# Designing a minibinder against a grass GRAM domain

Binding along a β-sheet poses two chemical problems at once: backbone groups must line up to form hydrogen bonds, and side chains must fit the surface well enough to repay the cost of shedding water. Here a 66-residue minibinder faces that task on a GRAM domain-containing protein from the grasses (Poaceae). Every structure and binding outcome below is computed, and none is measured.

Target sequence: IFFLLGRIVWLWIVRLNSSLFPTYAVALGPKLSETVKGKLTLGARILQAGGVEKVFRQWFSVDKNERLVRASQCYLSTTAGPIAGMLFVSTERVAFRSDRSLAVAAPDGAKLRVPYKVTIPLRKVRRAVPTQNKHKPEQRYIEVLTNDGFEFWFMGFLSYHRSLQHLEQAIAQARR

Starting binder: MANFIIIVAFKDGKEKEYYFDKDQEEEAYEFIRNVRKREKNFAQAMLVEFDKKEGEINILAMVRPR

Predicted starting complex, target first:
């Protein structure tokens, strides 16, 4: 179910529980770096200084006082299976946008190619829950549980523990 | 104009779709909050908003069985 050896991020094909999710072929594209953590230290500073934060602000129409805390590649679990995208954690929100525009049928029958987006204000987040698939313990999730009982499941993080840590810190800081 | 759809996926692979007009956002949220009572043996449900003007699909809510 894993195609990649040694965490080199060239192609992840994750076959999830077949009763809930179809088989996906997900191309993350070639990384400019061999390790996400090492290249994120340098490459992420370059992007956060000019690229990734501008993209975050444009995609989610954020307040000028809002600061981006972390951007992570991951998958959102949906009724149609995992969707690859970027998770942004800021001082005000948890936000996700799919990497690709996906073809969908609109209610009027038109075919649309649009991104999928999630926006959850941190004040509405009850907690982030680290979760494992009990049948496949190597599959790790971050469940974002909201105050009104909704749950968003993110998976496939390259730096799982750091992404969780930043999310937990952002949630805690938003409550103070 | 924006429309709301609730997609309920079942363990047997079937899906149900429930449609709500743009002025029925509160009804759509109430529906998905109660989906565990309304639907037996579902695997997951999500509430999506089609925003044709913005060119995006917003996933507003998701639930799984207890």

In the starting model, the binder's fourth strand pairs with the target's backbone at Pro115, Lys117 and Glu151. Its helix lies against the target's Phe150, and its third strand meets the target's Thr78 and Thr79. Each variant alters the running best, initially this design. Mutations always refer to the binder.

## 1. Tyr29Ile + Met62Tyr

Helical Tyr29 rests on the target's Phe150. Met62, in the fourth strand, contacts the target's Thr78 and Phe152 and pairs with its Glu151 backbone. Against the running best, this variant likely loses on binding by a wide margin. No reliable complex emerges. Removing one ring may weaken helix packing, while adding another may crowd the strand.

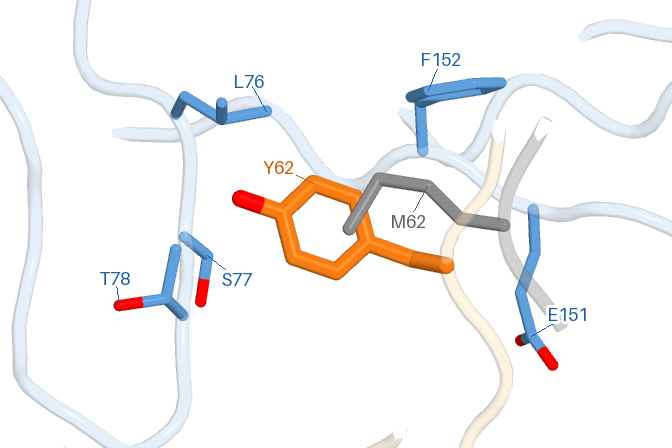
Met62Tyr near the target's Thr78, Glu151 and Phe152, with old side chains gray, new ones orange and target residues blue. Dashes in these pictures mark polar contacts in a single prediction; the text counts only contacts that most of the models share.

## 2. Gln44Ser + Met46Thr + Ile57Glu + Ile59Met

Gln44 and Met46 contact the target's Thr78 and Thr79, with Gln44 hydrogen-bonding to the latter's backbone. The fourth strand's Ile57 and Ile59 flank the target's Tyr116. As modeled, these mutations appear to impair binding severely. The binder's placement becomes uncertain. A charge at position 57, among the target's Val104, Val114 and Tyr116, is one plausible cost.

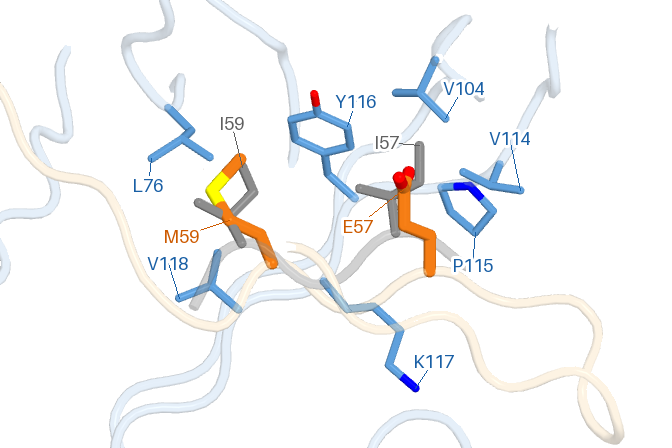
Ile59Met and Ile57Glu beside the target's Val114, Tyr116 and Val118.

## 3. Ile59Trp + Met62His

Ile59 packs against the target's Tyr116 and Val118, and Met62 against its Thr78 and Phe152. In this variant, the predicted association is much weaker than in the running best. No dependable pose is found. Both old residues also make backbone hydrogen bonds to the target, which rigid rings might hold out of reach.

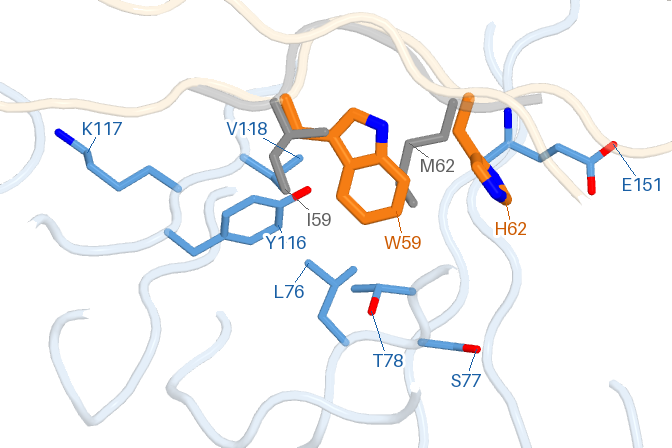
Ile59Trp and Met62His with the target's Thr78, Tyr116, Val118 and Glu151.

## 4. Lys11Thr + Glu56Trp + Ile57Val + Ile59Tyr

Lys11 has no lasting target contact. Glu56 forms a salt bridge with the target's Lys117, beside the strand-pairing Ile57 and Ile59. Swap in these residues and the binder is predicted to end up far weaker. Its position is unresolved. Shrinking one isoleucine and enlarging the other may spoil the fit around the target's Tyr116.

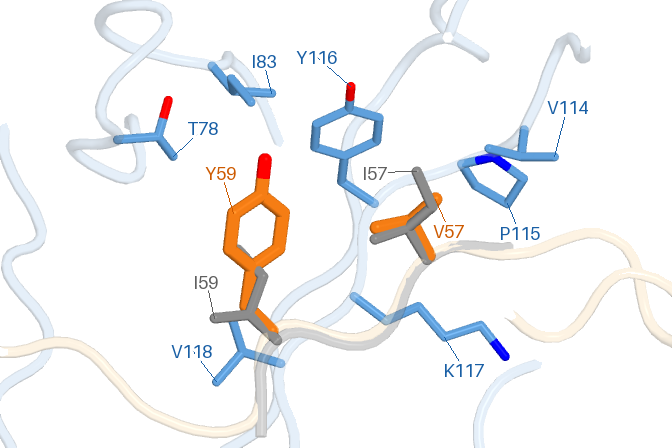
Ile59Tyr and Ile57Val near the target's Val114, Tyr116 and Val118.

## 5. Gln44Glu + Gly55Pro

Gln44 lies against the target's Thr78 and Thr79, while Gly55, in the loop before the fourth strand, grazes its Val114 and Pro115. Once both mutations are in, affinity is expected to be higher, and this becomes the running best.

Glu44 keeps glutamine's contacts, and Pro55 also brushes the target's Leu112. The binder shifts: its Arg64 gains hydrogen bonds to the target's Ser77, while its Ile7, Ala9 and Met46 leave the target's Thr79. Proline may stiffen the loop, but neither mutation is tested alone.

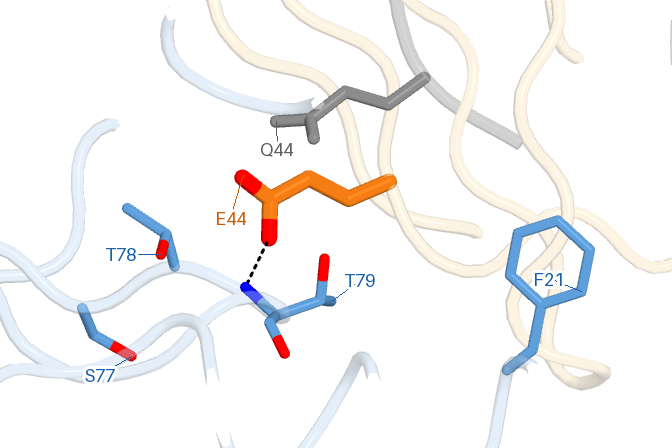
Gln44Glu beside the target's Ser77, Thr78 and Thr79.

## 6. Asp12Trp + Gly13Phe

Loop residue Asp12 makes no persistent contact, and Gly13 only skims the target's Phe21. Against the running best, this pair likely ties on binding and is not kept. The pose moves, but neither ring finds a steady partner, which probably explains why the added hydrophobic surface earns nothing.

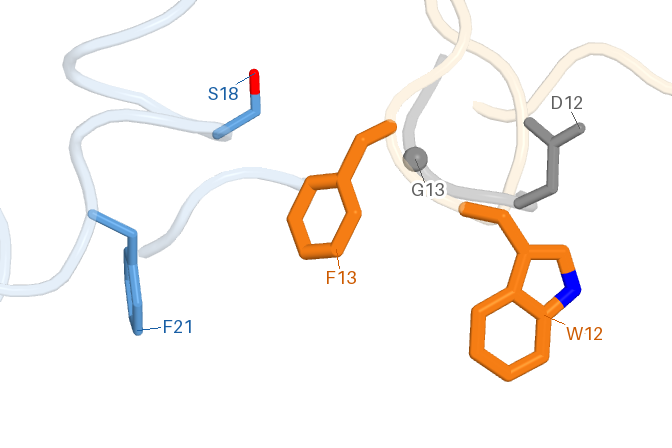
Gly13Phe and Asp12Trp with the target's Ser18 and Phe21.

## 7. Met46Tyr + Val63Ala

Met46 now touches the target's Thr78, and Val63 its Phe150. Modeling suggests that these mutations greatly impair binding. There is no trustworthy complex to inspect. Alanine may leave a gap beside the target's ring, or tyrosine may be too bulky for its place in the third strand.

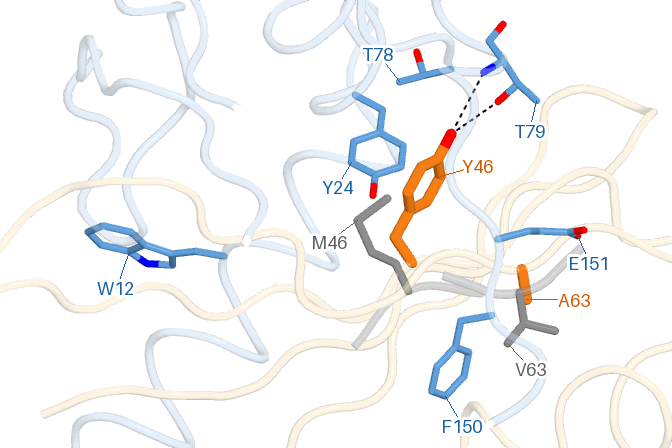
Met46Tyr and Val63Ala near the target's Thr78, Thr79 and Phe150.

## 8. Ile57Leu + Leu60Gln

Ile57 sits on the target's Val114 and Tyr116, while Leu60 lightly touches its Phe152. In this variant, computed binding is far weaker than in the running best. Leu57 keeps the same partners and backbone bonds in a shifted pose, and Gln60 grazes the target's Phe150 and Phe152. These contacts do not explain the loss. Isoleucine's β-branching, which favors strand geometry, could matter.

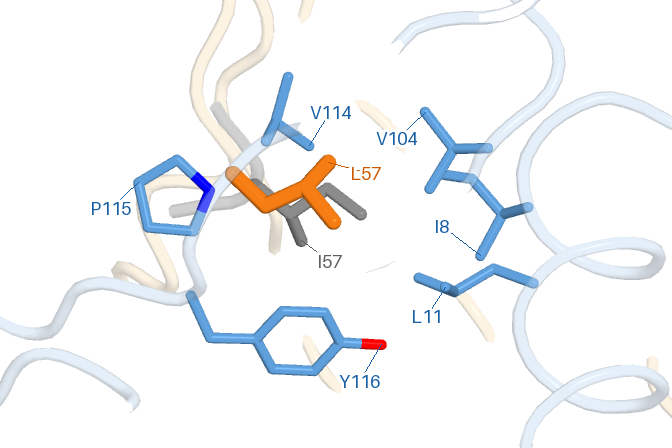
Ile57Leu among the target's Val114, Pro115 and Tyr116.

## 9. Phe50Trp + Ala61Ile

Phe50, in the third strand, contacts the target's Leu112, and Ala61 its Phe150. Swap in these larger residues and the modeled binder ends up much weaker. No convincing pose remains. Crowding is plausible, particularly at position 61, which lies within the paired strand.

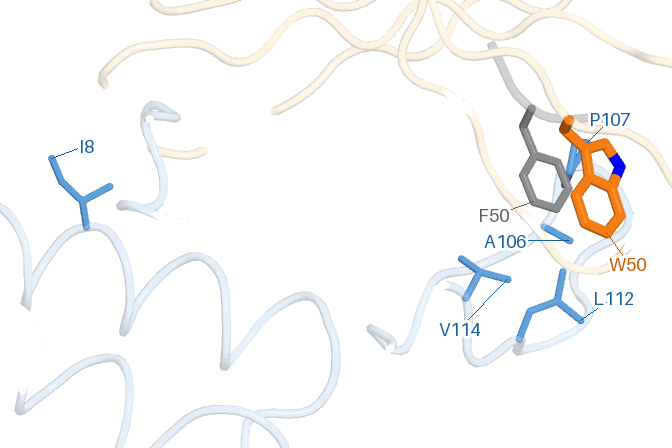
Phe50Trp near the target's Pro107, Leu112 and Val114.

## 10. Gly13Ser + Ala43Gln + Phe50Gln + Ile57Ala

Gly13 and Ala43 graze the target's Phe21 and Thr79, respectively. Phe50 meets its Leu112, and Ile57 its Val114 and Tyr116. With these mutations in place, predicted affinity is far lower.

The pose shifts, leaving Ser13 and Gln50 without steady partners and Gln43 still marginal. Ala57 keeps its backbone bonds and the target's Tyr116 but loses Val114. Strand pairing seems insufficient without the surrounding hydrophobic packing.

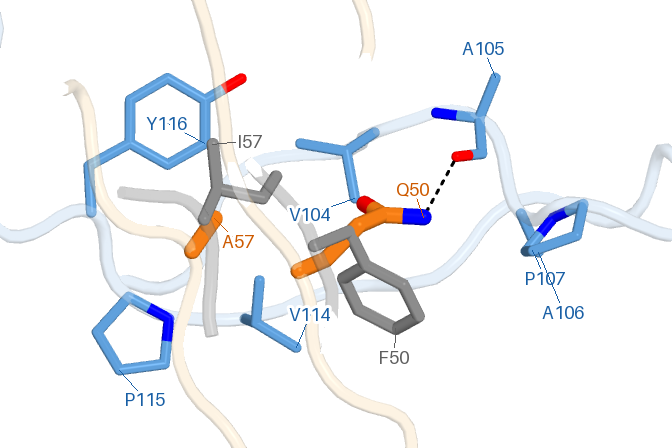
Ile57Ala and Phe50Gln with the target's Pro107, Val114 and Tyr116.

## 11. Tyr19Trp + Pro55Val + Asn58Tyr + Met62Tyr

Tyr19 has no regular partner, Pro55 and Asn58 touch the target only lightly, and Met62 nestles among its Leu76, Thr78 and Phe152. Against the running best, this variant likely loses heavily on binding. It cannot be placed reliably. Every ring tried at position 62 accompanies this result, suggesting a need for flexibility, though other mutations always come along.

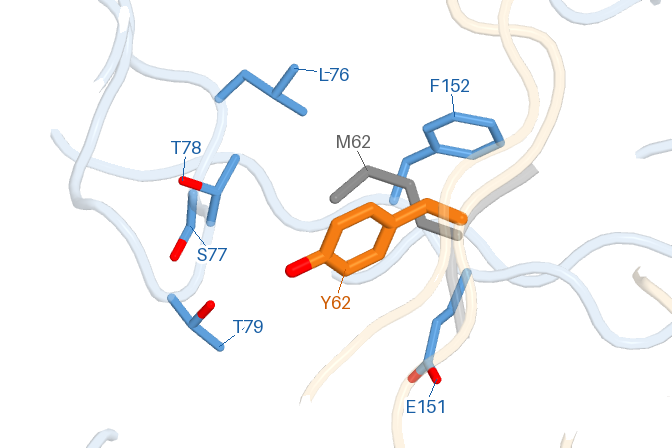
Met62Tyr among the target's Leu76, Thr78 and Phe152.

## 12. Met46Ile + Lys52Tyr + Lys53Glu + Glu56Val

Met46 contacts the target's Thr78, and the loop lysines lack steady partners. Glu56 lies against the target's Pro115 and forms a salt bridge with its Lys117. As modeled, this combination appears to enhance binding, and it becomes the running best.

In the shifted pose, Tyr52 reaches the target's Pro107 and Phe50 gains its Val114. Val56 keeps the packing without the salt bridge, while Ile46 and Glu53 make no lasting contact. Aromatic rings stack well on proline and valine favors strands, so either could contribute.

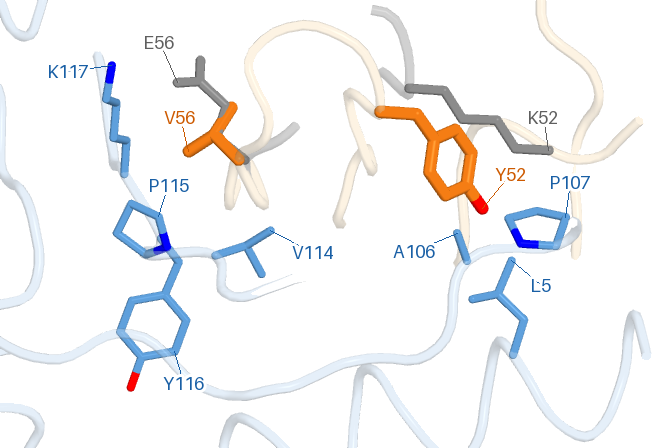
Glu56Val and Lys52Tyr near the target's Pro107, Pro115 and Lys117.

## 13. Glu17Arg + Arg36Glu + Glu44Tyr + Phe50Asp

Glu17 has no stable contact. Arg36 forms a salt bridge with the target's Glu151, Glu44 hydrogen-bonds to its Thr79, and Phe50 touches its Val114. In this variant, predicted binding is far weaker than in the running best. No credible pose is obtained. Glu36 would face a like charge, and Tyr44 may not reproduce glutamate's hydrogen bonds.

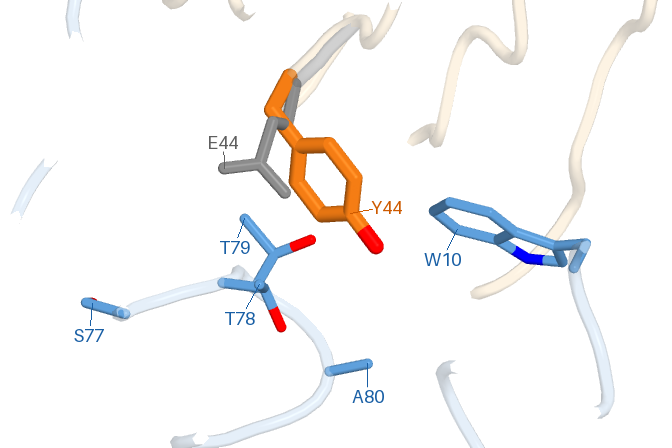
Glu44Tyr near the target's Thr78 and Thr79, with the variant laid onto the earlier design's pose.

## 14. Glu15Asp + Val48Leu

Glu15, in the second strand, forms a salt bridge with the target's Arg7. Val48, in the third, has no steady partner. Swap in this pair and the binder is predicted to end up stronger, making it the running best. The salt bridge disappears, and neither new residue holds a target contact. The contacts therefore leave the gain unexplained.

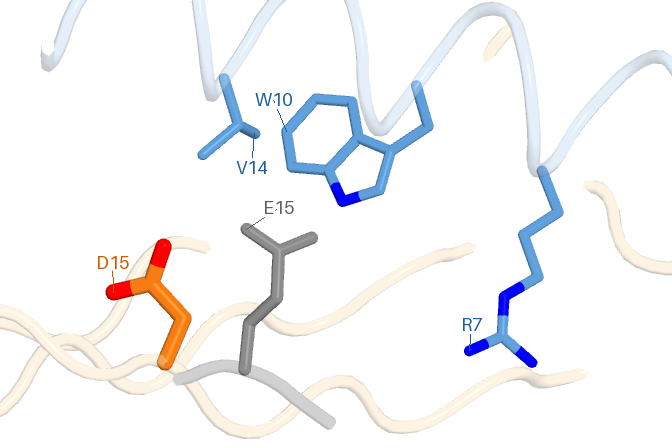
Glu15Asp with the target's Arg7, Trp10 and Val14.

## 15. Asp15Trp + Ile32Trp + Phe50Val + Leu60Tyr

Asp15 and Phe50 currently lack steady contacts. Helical Ile32 rests on the target's Phe150, and Leu60 grazes its Phe150 and Phe152. Once these mutations are in, affinity is expected to be much lower.

Trp15 gains the target's Trp10 and Leu11, Val50 gains its Leu5, and Tyr60 stays marginal. Trp32 retains the target's Phe150, but the binder's Tyr29 and Arg33 lose it, and Arg33 also loses a salt bridge to the target's Asp148. The bulky Trp32 may displace its helix neighbors.

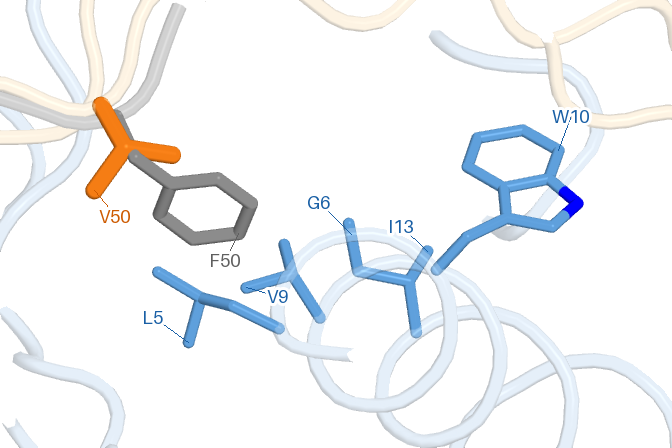
Phe50Val near the target's Leu5, Val9 and Trp10.

## 16. Asp15Asn + Tyr29His

Asp15 has no lasting partner, whereas Tyr29 lies on the target's Phe150. In the model, these mutations appear to impair binding sharply. Asn15 remains unengaged and His29 still meets that ring, so the contacts reveal little. Smaller, more polar histidine may cover it less well.

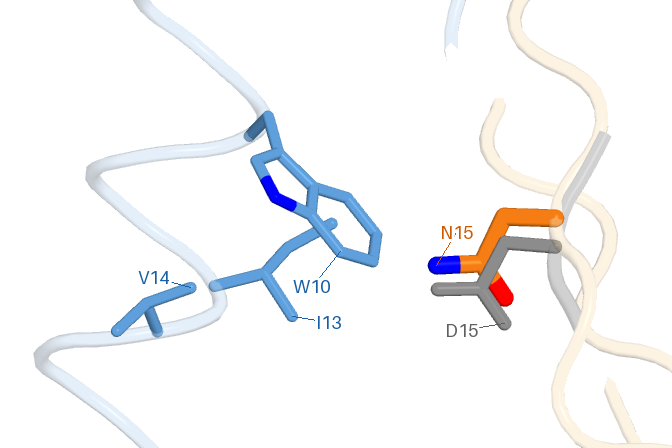
Asp15Asn with the target's Trp10, Ile13 and Val14.

## 17. Glu44Asn + Ile57Phe

Glu44 contacts the target's Thr78 and hydrogen-bonds to its Thr79, while Ile57 sits on its Val114 and Tyr116. In this variant, computed binding is much weaker than in the running best.

Asn44 retains only packing against the target's Thr79. Phe57 keeps its contacts and adds the target's Ile13. The binder shifts and gains some packing elsewhere, but its Arg33, Tyr52 and Met62 lose the target's Asp148, Pro107 and Leu76, respectively. Asparagine may be too short, and phenylalanine too large, to preserve the fit.

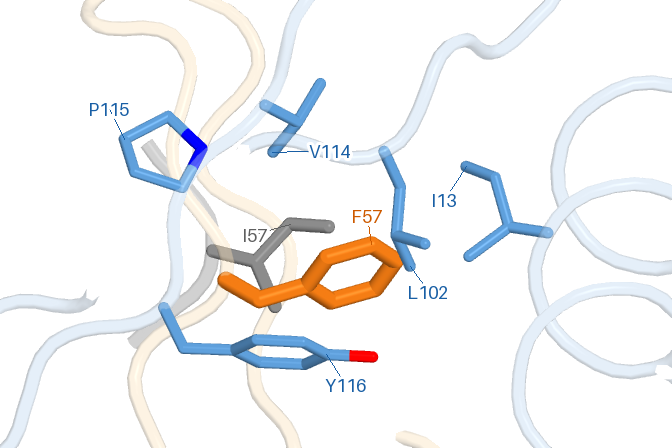
Ile57Phe among the target's Ile13, Val114 and Tyr116.

## 18. Ala43Leu + Leu48Asn

Ala43 skims the target's Thr79, and Leu48 has no steady contact. Swap in these residues and the binder is predicted to bind about like the running best, which stays. Leu43 remains marginal, Asn48 brushes the target's Tyr116, and the binder's Met62 loses the target's Leu76. Both mutated positions are probably peripheral enough to tolerate these changes.

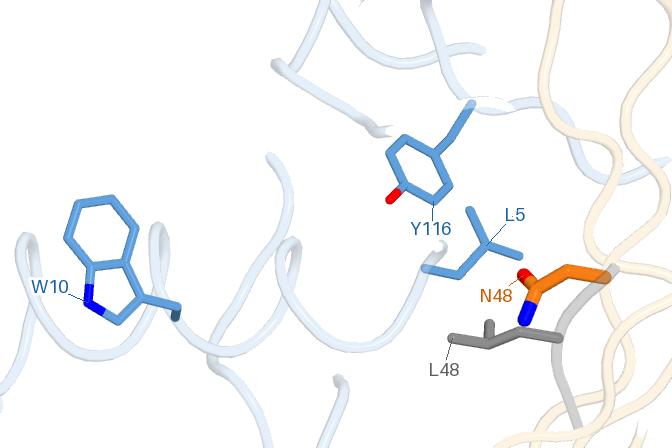
Leu48Asn near the target's Leu5, Trp10 and Tyr116.

## What this target wants from a binder

The best design is variant 14, carrying Glu15Asp + Gln44Glu + Met46Ile + Val48Leu + Lys52Tyr + Lys53Glu + Gly55Pro + Glu56Val. Its modeled interface is well defined, and its predicted binding is far better than that of the start.

Final binder: MANFIIIVAFKDGKDKEYYFDKDQEEEAYEFIRNVRKREKNFAEAILLEFDYEEPVINILAMVRPR

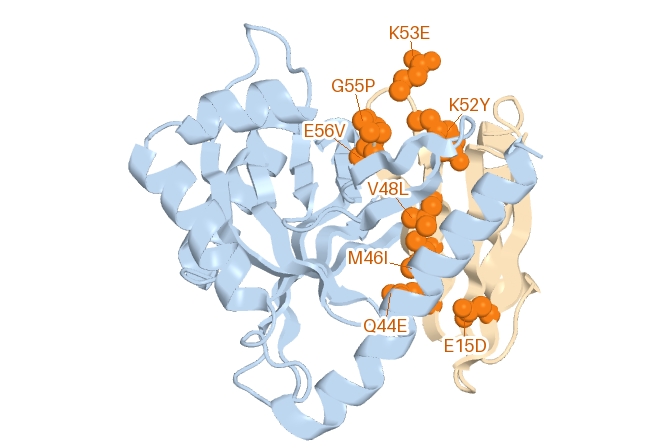
The final complex, with the target pale blue, the binder pale orange and side chains that differ from the start as orange spheres.

Because mutations always come in groups, individual preferences remain inferences. The predictions favor an intact fourth strand paired with the target's backbone. It carries β-branched Ile57 and Ile59 over the target's Val114, Tyr116 and Val118, and flexible Met62 among its Leu76, Thr78 and Phe152. The binder's Arg64 adds hydrogen bonds to the target's Ser77 and Glu151.

Around the target's Phe150, the models favor the binder's aromatic Tyr29, aliphatic Ile32 and Val63, and small Ala61. Positive Arg33 and Arg36 complement the target's Asp148 and Glu151. Position 44 suits a polar side chain long enough to hydrogen-bond with the target's Thr79, as glutamate does. At the strand's entrance, Tyr52, Pro55 and Val56 suit the nonpolar surfaces of the target's Pro107, Val114 and Pro115.

The predictions argue against rings at binder positions 57, 59 and 62, any tested replacement of Ile57, a shorter residue at 44 and charge reversal at 36. They also caution against simply collecting contacts, since designs can give up a peripheral salt bridge and improve, or gain new packing and fare much worse.